# Designing an antibody Fv against chitin-binding protein from Amycolatopsis arida

Target sequence: MKTRMAGLWQAAQRDNRFTMNVYDQALHGADYYLVYITRQGFDPTRQSLRWSDFELVEEVGRTAPANNTRIDVDAGTRTGRHIVYTIWQASHMDQSYYLCSDVTFSGRR

Starting Fv, with heavy (HC) and light (LC) chains each numbered sequentially: VH: EVQLVESGGGLVQPGGSLRLSCAASGYSINIRGIHWVRQAPGKGLEWIGGIFIVLDDTIFSPKFKGRFTISADTSKNTAYLQMNSLRAEDTAVYYCAREESPRRFAYWGQGTLVTVSS VL: DIQMTQSPSSLSASVGDRVTITCRASSSNDDSDLHWYQQKPGKAPKLLIYSTDNLESGVPSRFSGSRSGTDFTLTISSLQPEDFATYYCQQEDYDDEIYTFGQGTKVEIK

Modelled complex:
């Protein structure tokens, strides 16, 4: 993902442990989900994201098709504004989906 | 079992070009960064650069930027190092390595030798 | 300029000795993600310790890591014959996106 939809999204306030819901309208299923969160010290004003900005925090293996998949995520001790970047590899086609969210972490687990 | 196998090394003349391959098995190369590291005979390890396919992001040591490029073909589960304008000092064993969080190299190939000589 | 300096460049020690190897990061780098590798002749490097003091799976407990400021230390508590190798530290500079290896320390066993 090279560009955020920053003008359309406000940073959600979250506790550092949260559950993310992935909506799969077409019942693609998943070979995997990868959840990345930006490092502490990340510059949230940047428009271009770098691999070095992200840490892998959750990996979910193959998941059967369902309209909603819940993923428990632990952001550790992060505080302030971050990006949660989720990669979803569809099972029934070679298609990846990228989910990008602005989040503000309280530091409370 | 995760494995990385380099290939494509050999003898090349100064000014020439060579493409190395890093074939991965046991995982999809989409999910981790792949890096290239070289070692000249009798010398230490030198990081070249890496690719992070899902972000379409490539990083390089400033020393190699412009002469070397890194790419991948996900259908073959393979990363590549394209080396151009080769010089004698580029003679080395070239390794590929998979990055693990946090920013370390837990899986390495066995290396492929590149010799740049007249 | 981010630099890492390993010391010593080489050493000789006897089986059973305690060996220490130091890697000094530049003063502009306060990242604690320093890693240690062992490399034997003709082989690829092998990760020993990650993030200063975490022992990689399958690595003997005689290996340990520590930190004091910008000085990172690899310790072998009781040197064994199979520990003949060259040891490298490695770090990432987050700001510049650069991975750097130390120049290496060769350990020779008498």
């Amino acid at each position: 993902m090279k560009t955020r939809m920053a003008g359309l999204w406000q940073a959600a306030q979250r506790d550092n442990r949260f559950t993310m819901n992935v909506y799969d309208q077409a019942l693609h299923g998943a070979d995997y989900y990868l959840v990345y969160i930006t490092r502490q010290g990340f510059d949230p004003t940047r428009q271009s994201l770098r691999w070095s900005d992200f840490e892998l925090v959750e990996e979910v293996g193959r998941t059967a098709p369902a309209n909603n998949t819940r993923i428990d995520v632990d952001a550790g001790t992060r505080t302030g504004r971050h990006i949660v970047y989720t990669i979803w590899q569809a099972s029934h086609m070679d298609q990846s989906y990228y989910l990008c969210s602005d989040v503000t972490f309280s530091g409370r687990r | 079992e995760v494995q990385l196998v380099e290939s494509g090394g050999g003898l090349v003349q100064p000014g020439g070009s060579l493409r190395l391959s890093c074939a991965a098995s046991g995982y999809s190369i989409n999910i981790r960064g792949i890096h290239w590291v070289r070692q000249a005979p009798g010398k230490g390890l030198e990081w070249i650069g890496g690719i992070f396919i899902v972000l379409d992001d490539t990083i390089f040591s400033p020393k190699f930027k412009g002469r070397f490029t890194i790419s991948a073909d996900t259908s073959k589960n393979t990363a590549y190092l394209q080396m151009n304008s080769l010089r004698a000092e580029d003679t080395a064993v070239y390794y590929c390595a998979r990055e693990e969080s946090p920013r370390r190299f837990a899986y390495w190939g066995q290396g492929t030798l590149v010799t740049v000589s007249s | 300029d981010i630099q890492m300096t390993q010391s010593p460049s080489s050493l000789s020690a006897s089986v059973g000795d305690r060996v220490t190897i130091t890697c000094r990061a530049s003063s502009s780098n306060d990242d604690s993600d320093l890693h240690w590798y062992q490399q034997k002749p003709g082989k690829a490097p092998k990760l020993l310790i990650y993030s200063t003091d975490n022992l990689e799976s399958g690595v003997p407990s005689r290996f340990s890591g520590s930190r004091s400021g910008t000085d990172f230390t690899l310790t072998i508590s009781s040197l064994q014959p199979e520990d003949f190798a060259t040891y490298y530290c490695q770090q990432e500079d987050y700001d510049d996106e650069i991975y750097t290896f130390g120049q290496g320390t060769k350990v020779e066993i008498k």

All structures and outcomes here are computed predictions, and none has been checked by experiment.

## Design 1

Is the HC R32K/L55K plus LC E97I variant predicted to retain, exceed or fall short of the binding of the starting baseline?

Result: It falls far short, with no reliable pose. In the baseline, HC R32 and LC E97 form salt bridges with target E59 and R50, respectively, while HC L55 rests against target F54 and Y85. Removing a charge partner and putting lysine among aromatic rings could both be costly.

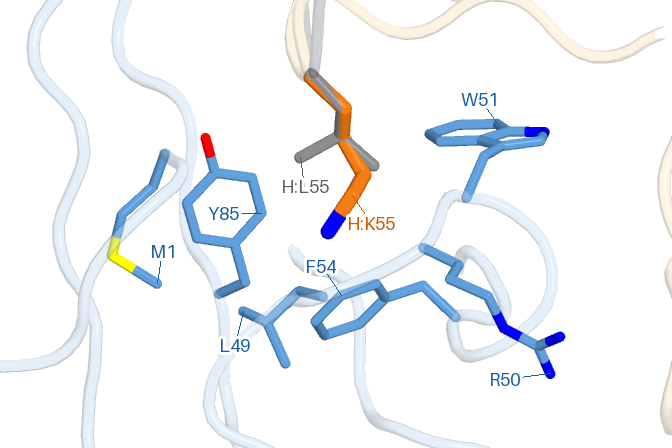
HC L55K is overlaid on the baseline pose near target W51, F54 and Y85, with the old side chain gray, the new one orange and target residues blue. Only one of the repeated predictions is pictured each time, with dashes for its possible hydrogen bonds; the discussion ignores those that don't recur across predictions.

## Design 2

Up, down or flat: predicted binding after HC D56E/S101N?

Result: Flat, so the baseline stays. In CDR-H3, N101 turns a marginal contact with target E55 into packing and hydrogen-bonds to the target L56 backbone. However, HC E56 only grazes target K2, and the HC R32 salt bridge is among the contacts lost. Gains and losses may cancel.

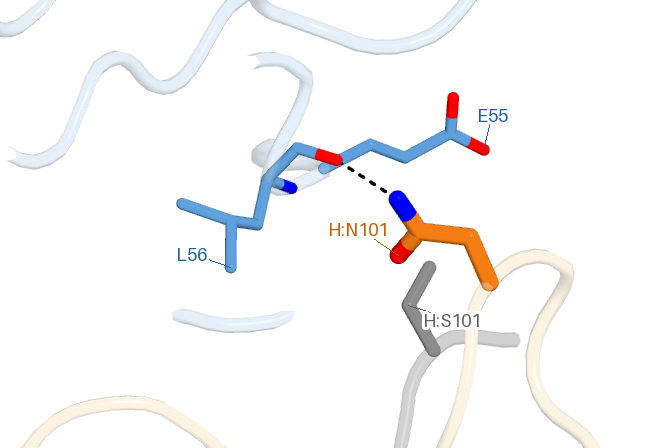
HC S101N is shown with target E55 and L56.

## Design 3

In the model, does HC I31F/R32Y tighten or loosen the complex?

Result: It loosens it greatly, leaving no dependable pose. In CDR-H1, I31 lay against target Y32 and L34, and R32 paired with target E59. Aromatic rings may crowd this strand surface, and tyrosine cannot supply the positive charge.

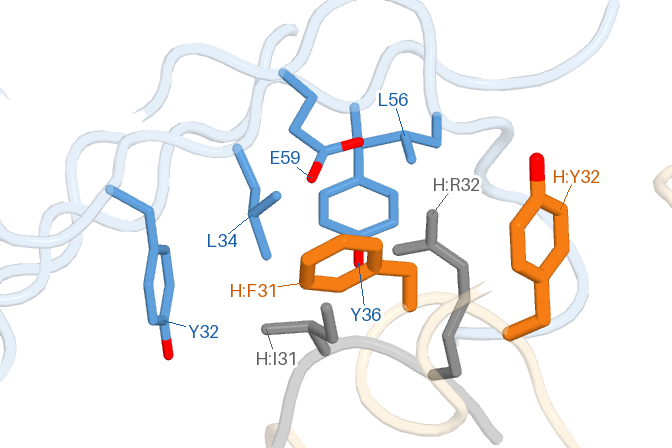
HC I31F/R32Y is shown with target Y32, L34 and E59.

## Design 4

Should we expect HC F52P/D57P plus LC D95K to retain, exceed or fall short of baseline binding?

Result: It falls far short, and the model cannot place it with confidence. HC F52 and D57 engaged target W51, and the LC D95 backbone bonded to target R50. Prolines may distort CDR-H2, while lysine brings a positive charge near that arginine.

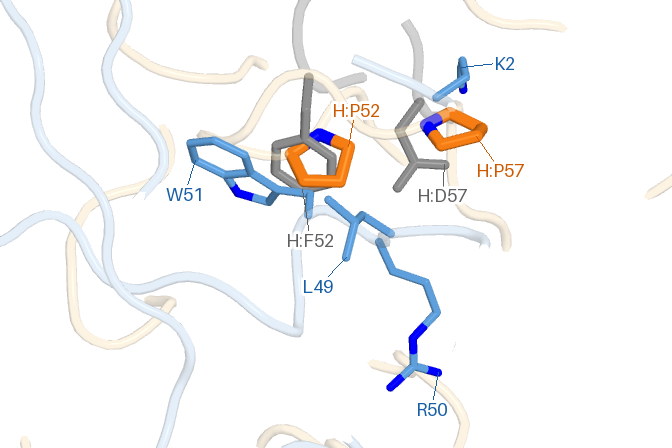
HC F52P/D57P is overlaid on the baseline pose near target R50 and W51.

## Design 5

Is predicted binding up, down or flat after HC R103Y plus LC E97G?

Result: Far down, without a trustworthy pose. HC R103 hydrogen-bonded to the backbone of target W51, S52 and F54, a network tyrosine is unlikely to reproduce. Glycine also removes the LC side chain that gripped target R50 and S52.

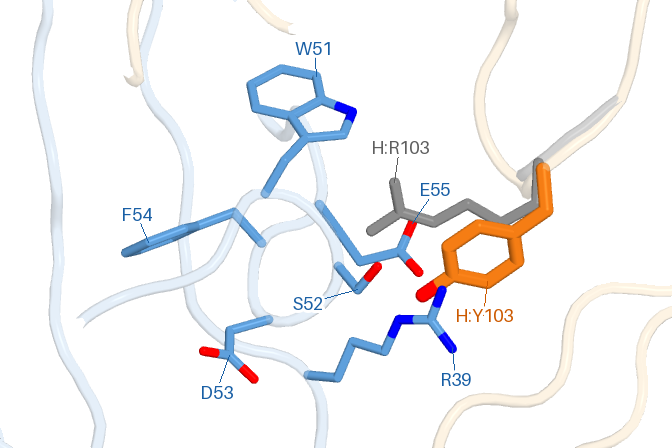
HC R103Y is overlaid on the baseline pose near target W51, S52 and F54.

## Design 6

Does HC R103Y plus LC D95F tighten or loosen the modelled complex?

Result: It loosens it sharply, again with no reliable pose. LC E97 is intact this time, so suspicion falls on the shared tyrosine. Still, replacing LC D95 could disturb its backbone bond to target R50.

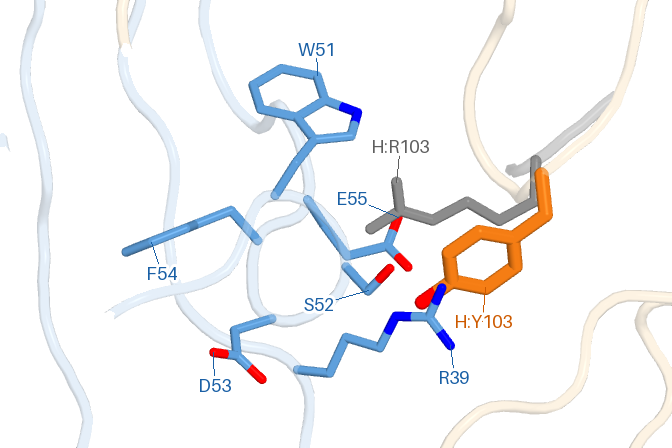
HC R103Y is superimposed on the baseline pose beside target R39, W51 and S52.

## Design 7

Does HC L55F/D57F retain, exceed or fall short of the baseline's computed binding?

Result: It roughly retains it and is not adopted. HC F55 reaches target Y36, W51, Y85 and I87, while HC F57 trades a backbone hydrogen bond for packing on target W51. This patch seems to accept large hydrophobic groups, but losing the salt bridge from LC E97 to target R50 may offset the gain.

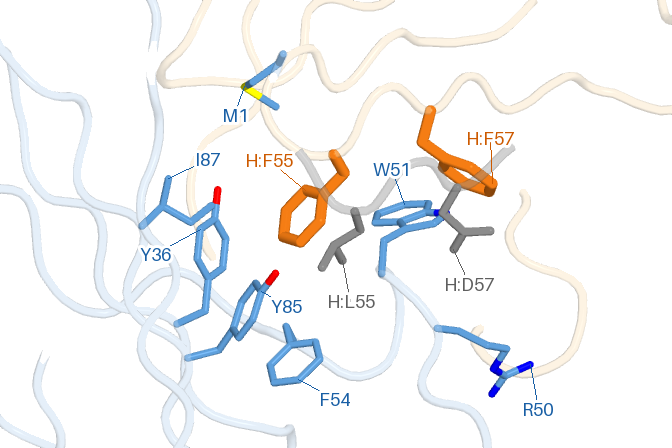
HC L55F/D57F is shown with target Y36, W51, Y85 and I87.

## Design 8

Up, down or flat: modelled binding after HC I31T/R104Y?

Result: Up, and both substitutions enter the baseline. HC T31 touches target Y32 and L34 just as isoleucine did, and HC position 104 makes no lasting target contact before or after. The contacts do not explain the gain.

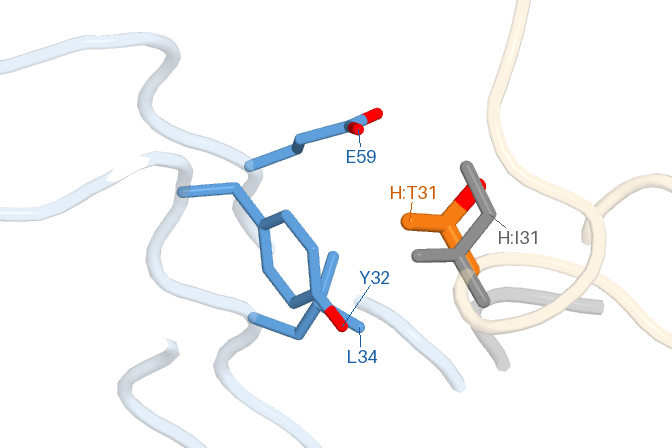
HC I31T is shown with target Y32 and L34.

## Design 9

In the model, does HC F52N/P102G/R103Y tighten or loosen the complex?

Result: It loosens it severely, and no credible pose emerges. HC F52 lay on target W51, and HC P102 only brushed target E55. Glycine may make CDR-H3 too flexible, and R103Y once more removes the arginine that bonded to the target backbone.

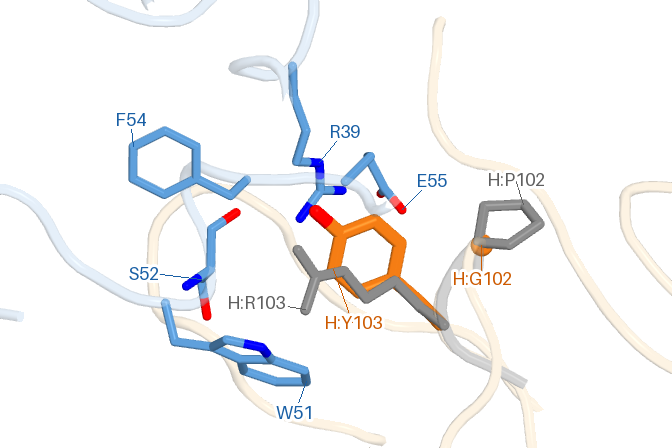
HC P102G/R103Y is overlaid on the baseline pose near target S52, F54 and E55.

## Design 10

Is HC T31L/E99D predicted to retain, exceed or fall short of baseline binding?

Result: It falls short. HC L31 keeps target Y32 and L34 and adds contacts with target I87 and Y36. Yet the shorter HC D99 loses glutamate's packing on target W51, and HC R103 no longer packs against target S52. Those losses may outweigh the added contacts.

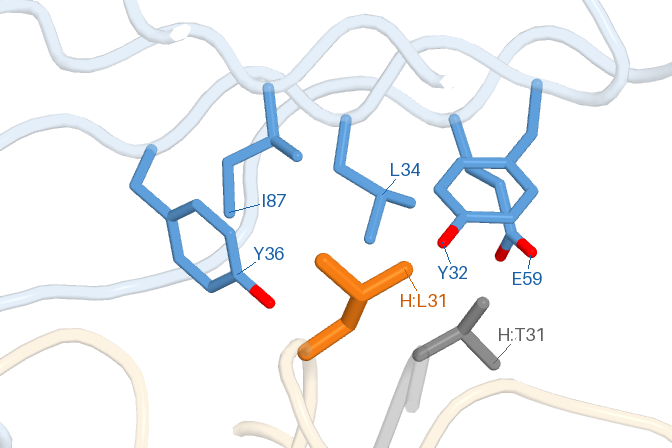
HC T31L is shown with target Y32, L34, Y36 and I87.

## Design 11

Does predicted binding go up, go down or stay flat after HC N30R plus LC E92T/Y94W?

Result: Down. HC R30 gains hydrogen bonds to target Q89 and S96, but CDR-L3 loses ground. LC T92 gives up the salt bridge to target R39, and LC W94 keeps R39 while losing target R50, S52 and D53. The new bonds apparently cannot compensate.

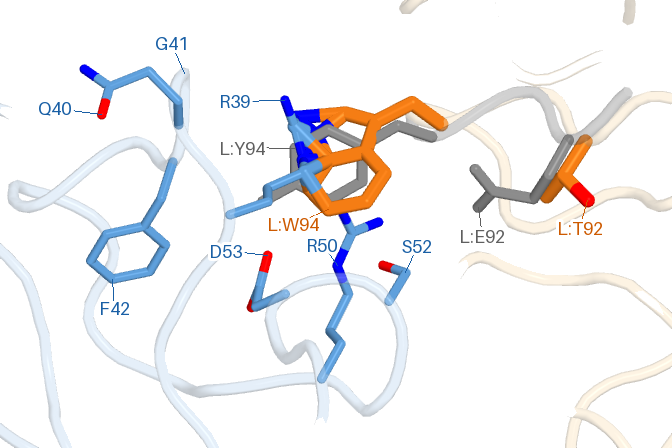
LC E92T/Y94W is shown with target R39, R50, S52 and D53.

## Design 12

Does HC F52W/I59V/S101A tighten or loosen the computed complex?

Result: It loosens it greatly, and the pose becomes uncertain. HC F52 and I59 both lay against target W51, whereas HC S101 scarcely reached target E55 and L56. Enlarging one neighbour of that tryptophan while shrinking another may spoil the fit.

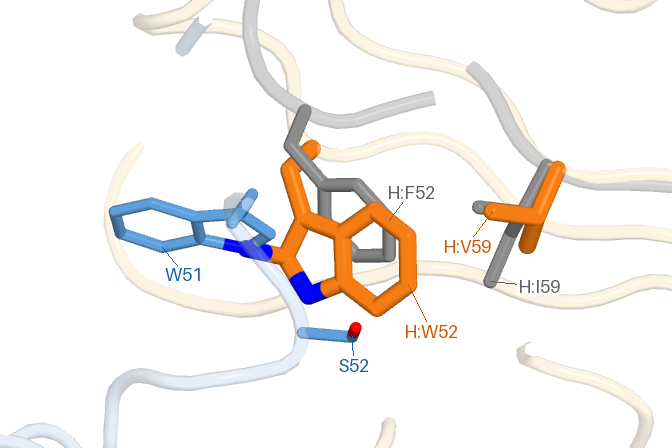
HC F52W/I59V is shown with target W51 and S52.

## Design 13

Should we expect HC F52N plus LC D31Y to retain, exceed or fall short of baseline binding?

Result: It exceeds it and becomes the baseline. HC N52 still contacts target W51 and adds a hydrogen bond to target Y36, while HC N30 now bonds to target Y32. LC Y31 has no steady contact here, and LC E97 loses its salt bridge. The new hydrogen bonds may help, and F52N alone probably did not sink design 9.

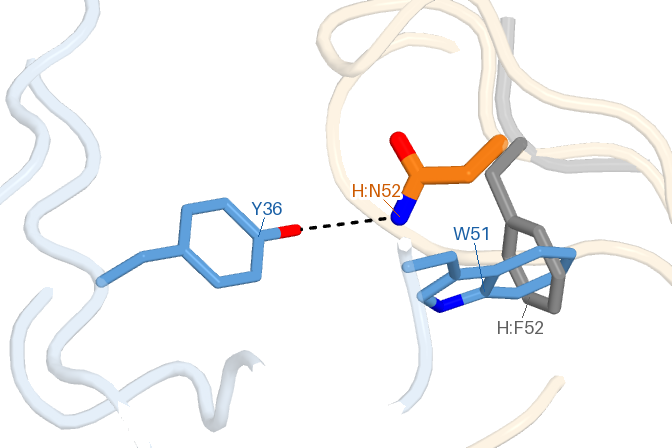
HC F52N is shown with target Y36 and W51.

## Design 14

Up, down or flat: predicted binding after HC D57S/R103H plus LC E92L?

Result: Up, and all three are carried forward. HC H103 keeps the bond to the target S52 backbone, loses those to W51 and F54, and removes a positive charge near target R39. LC L92 trades its salt bridge with R39 for packing on S52. HC S57 drops its backbone bond to target W51 but stays against it, and HC E99 gains a bond there. Reduced repulsion may contribute, but R103Y also removed that charge, so histidine's compact size could matter too.

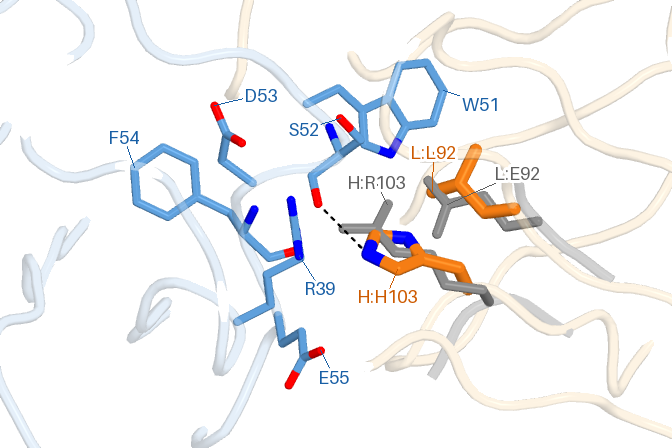
HC R103H and LC E92L are shown with target R39, W51 and S52.

## Design 15

In the model, does HC R32L/L55K/E99L tighten or loosen the complex?

Result: It loosens it drastically, leaving no reliable pose. The leucines can replace neither the HC R32 salt bridge to target E59 nor the HC E99 hydrogen bond to target W51. Lysine again brings charge to an aromatic patch, here target Y36, W51 and Y85.

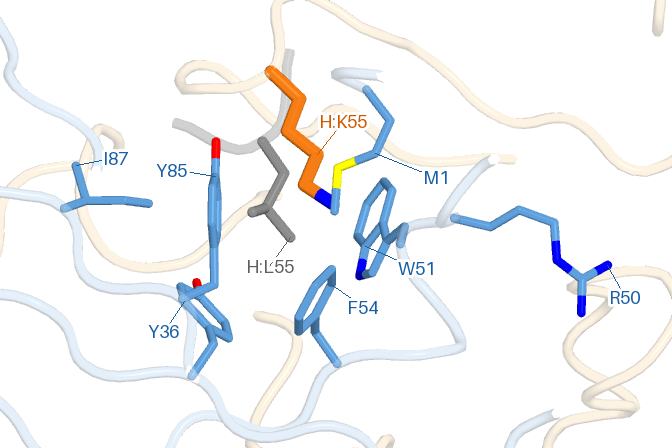
HC L55K is overlaid on the baseline pose near target Y36, W51 and Y85.

## Design 16

Does HC L55I plus LC Y94S retain, exceed or fall short of the baseline's modelled binding?

Result: It falls far short. HC I55 keeps target W51 but loses Y36 and Y85, perhaps because isoleucine branches closer to the backbone. LC S94 makes backbone hydrogen bonds but lacks the ring that covered target R39 and S52. Both chains thus lose packing.

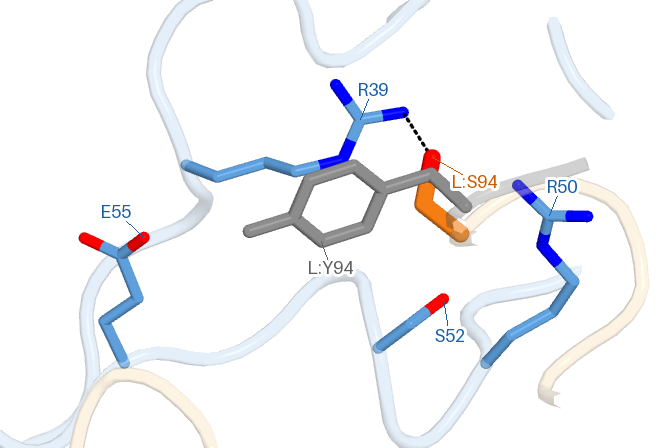
LC Y94S is shown with target R39, R50 and S52.

## Design 17

Is computed binding up, down or flat after HC D56E plus LC D30V/L92I?

Result: Flat, and the baseline stands. HC position 56 only grazes target M1 either way, and LC position 30 has no steady contact. LC I92 makes less contact with target S52 than leucine did, at little apparent cost.

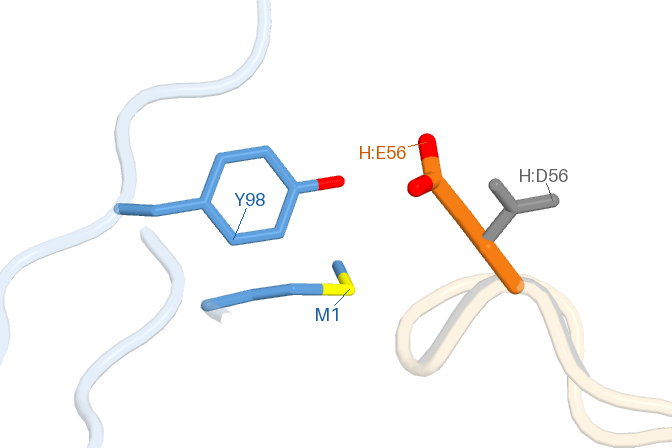
HC D56E is shown with target M1 and Y98.

## Design 18

Does HC R32K/L55A tighten or loosen the predicted complex?

Result: It loosens it greatly. HC K32 preserves arginine's contacts with target L56 and E59. HC A55 loses target Y36 and Y85, and HC S57 and E99 lose their packing on target W51. This points to alanine being too small, although it is not tested alone.

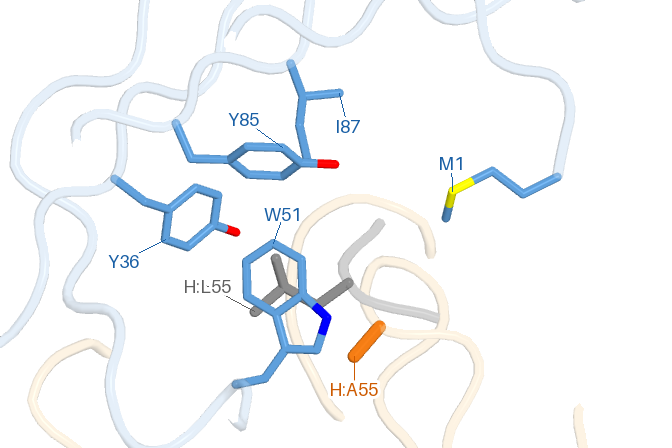
HC L55A is shown with target Y36, W51 and Y85.

## What the predictions favor

Design 14 is the best overall, with a confidently modelled interface and far better predicted binding than the start. It carries HC I31T/F52N/D57S/R103H/R104Y and LC D31Y/E92L. In its final model, LC Y31 rests on target Q40 and G41, and the bond from HC N52 to target Y36 is absent.

Final sequence: VH: EVQLVESGGGLVQPGGSLRLSCAASGYSINTRGIHWVRQAPGKGLEWIGGINIVLDSTIFSPKFKGRFTISADTSKNTAYLQMNSLRAEDTAVYYCAREESPHYFAYWGQGTLVTVSS VL: DIQMTQSPSSLSASVGDRVTITCRASSSNDYSDLHWYQQKPGKAPKLLIYSTDNLESGVPSRFSGSRSGTDFTLTISSLQPEDFATYYCQQLDYDDEIYTFGQGTKVEIK

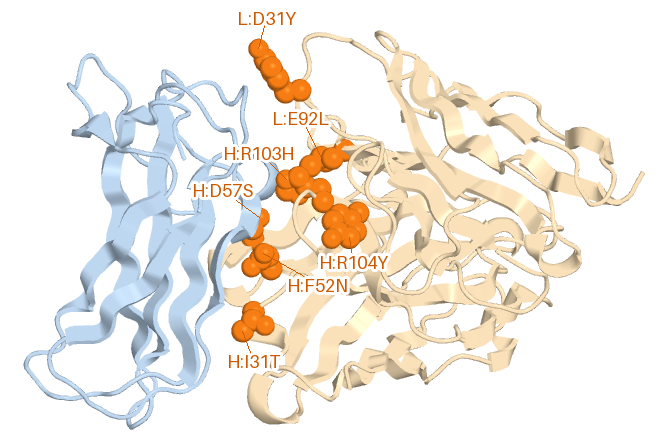
The whole final complex is shown with the target pale blue, the binder pale orange and side chains that differ from the start as orange spheres.

The predictions favor surrounding target W51, here with HC H35, N52, S57, I59 and E99, several of them compact and polar. HC position 55 appears to need leucine or phenylalanine to reach target Y36 and Y85. The neighbouring strands suit HC N30, T31 and V54, with a positive side chain at HC 32 facing target E59. Around target R39, R50 and S52, the models favor histidine at HC 103, tyrosine at LC 94 and glutamate at LC 97, and accept leucine or isoleucine at LC 92.

They argue against lysine, alanine or isoleucine at HC 55, tyrosine at HC 103, prolines in CDR-H2, and replacing HC E99 or LC Y94. Because substitutions always come in combination, these preferences remain inferences.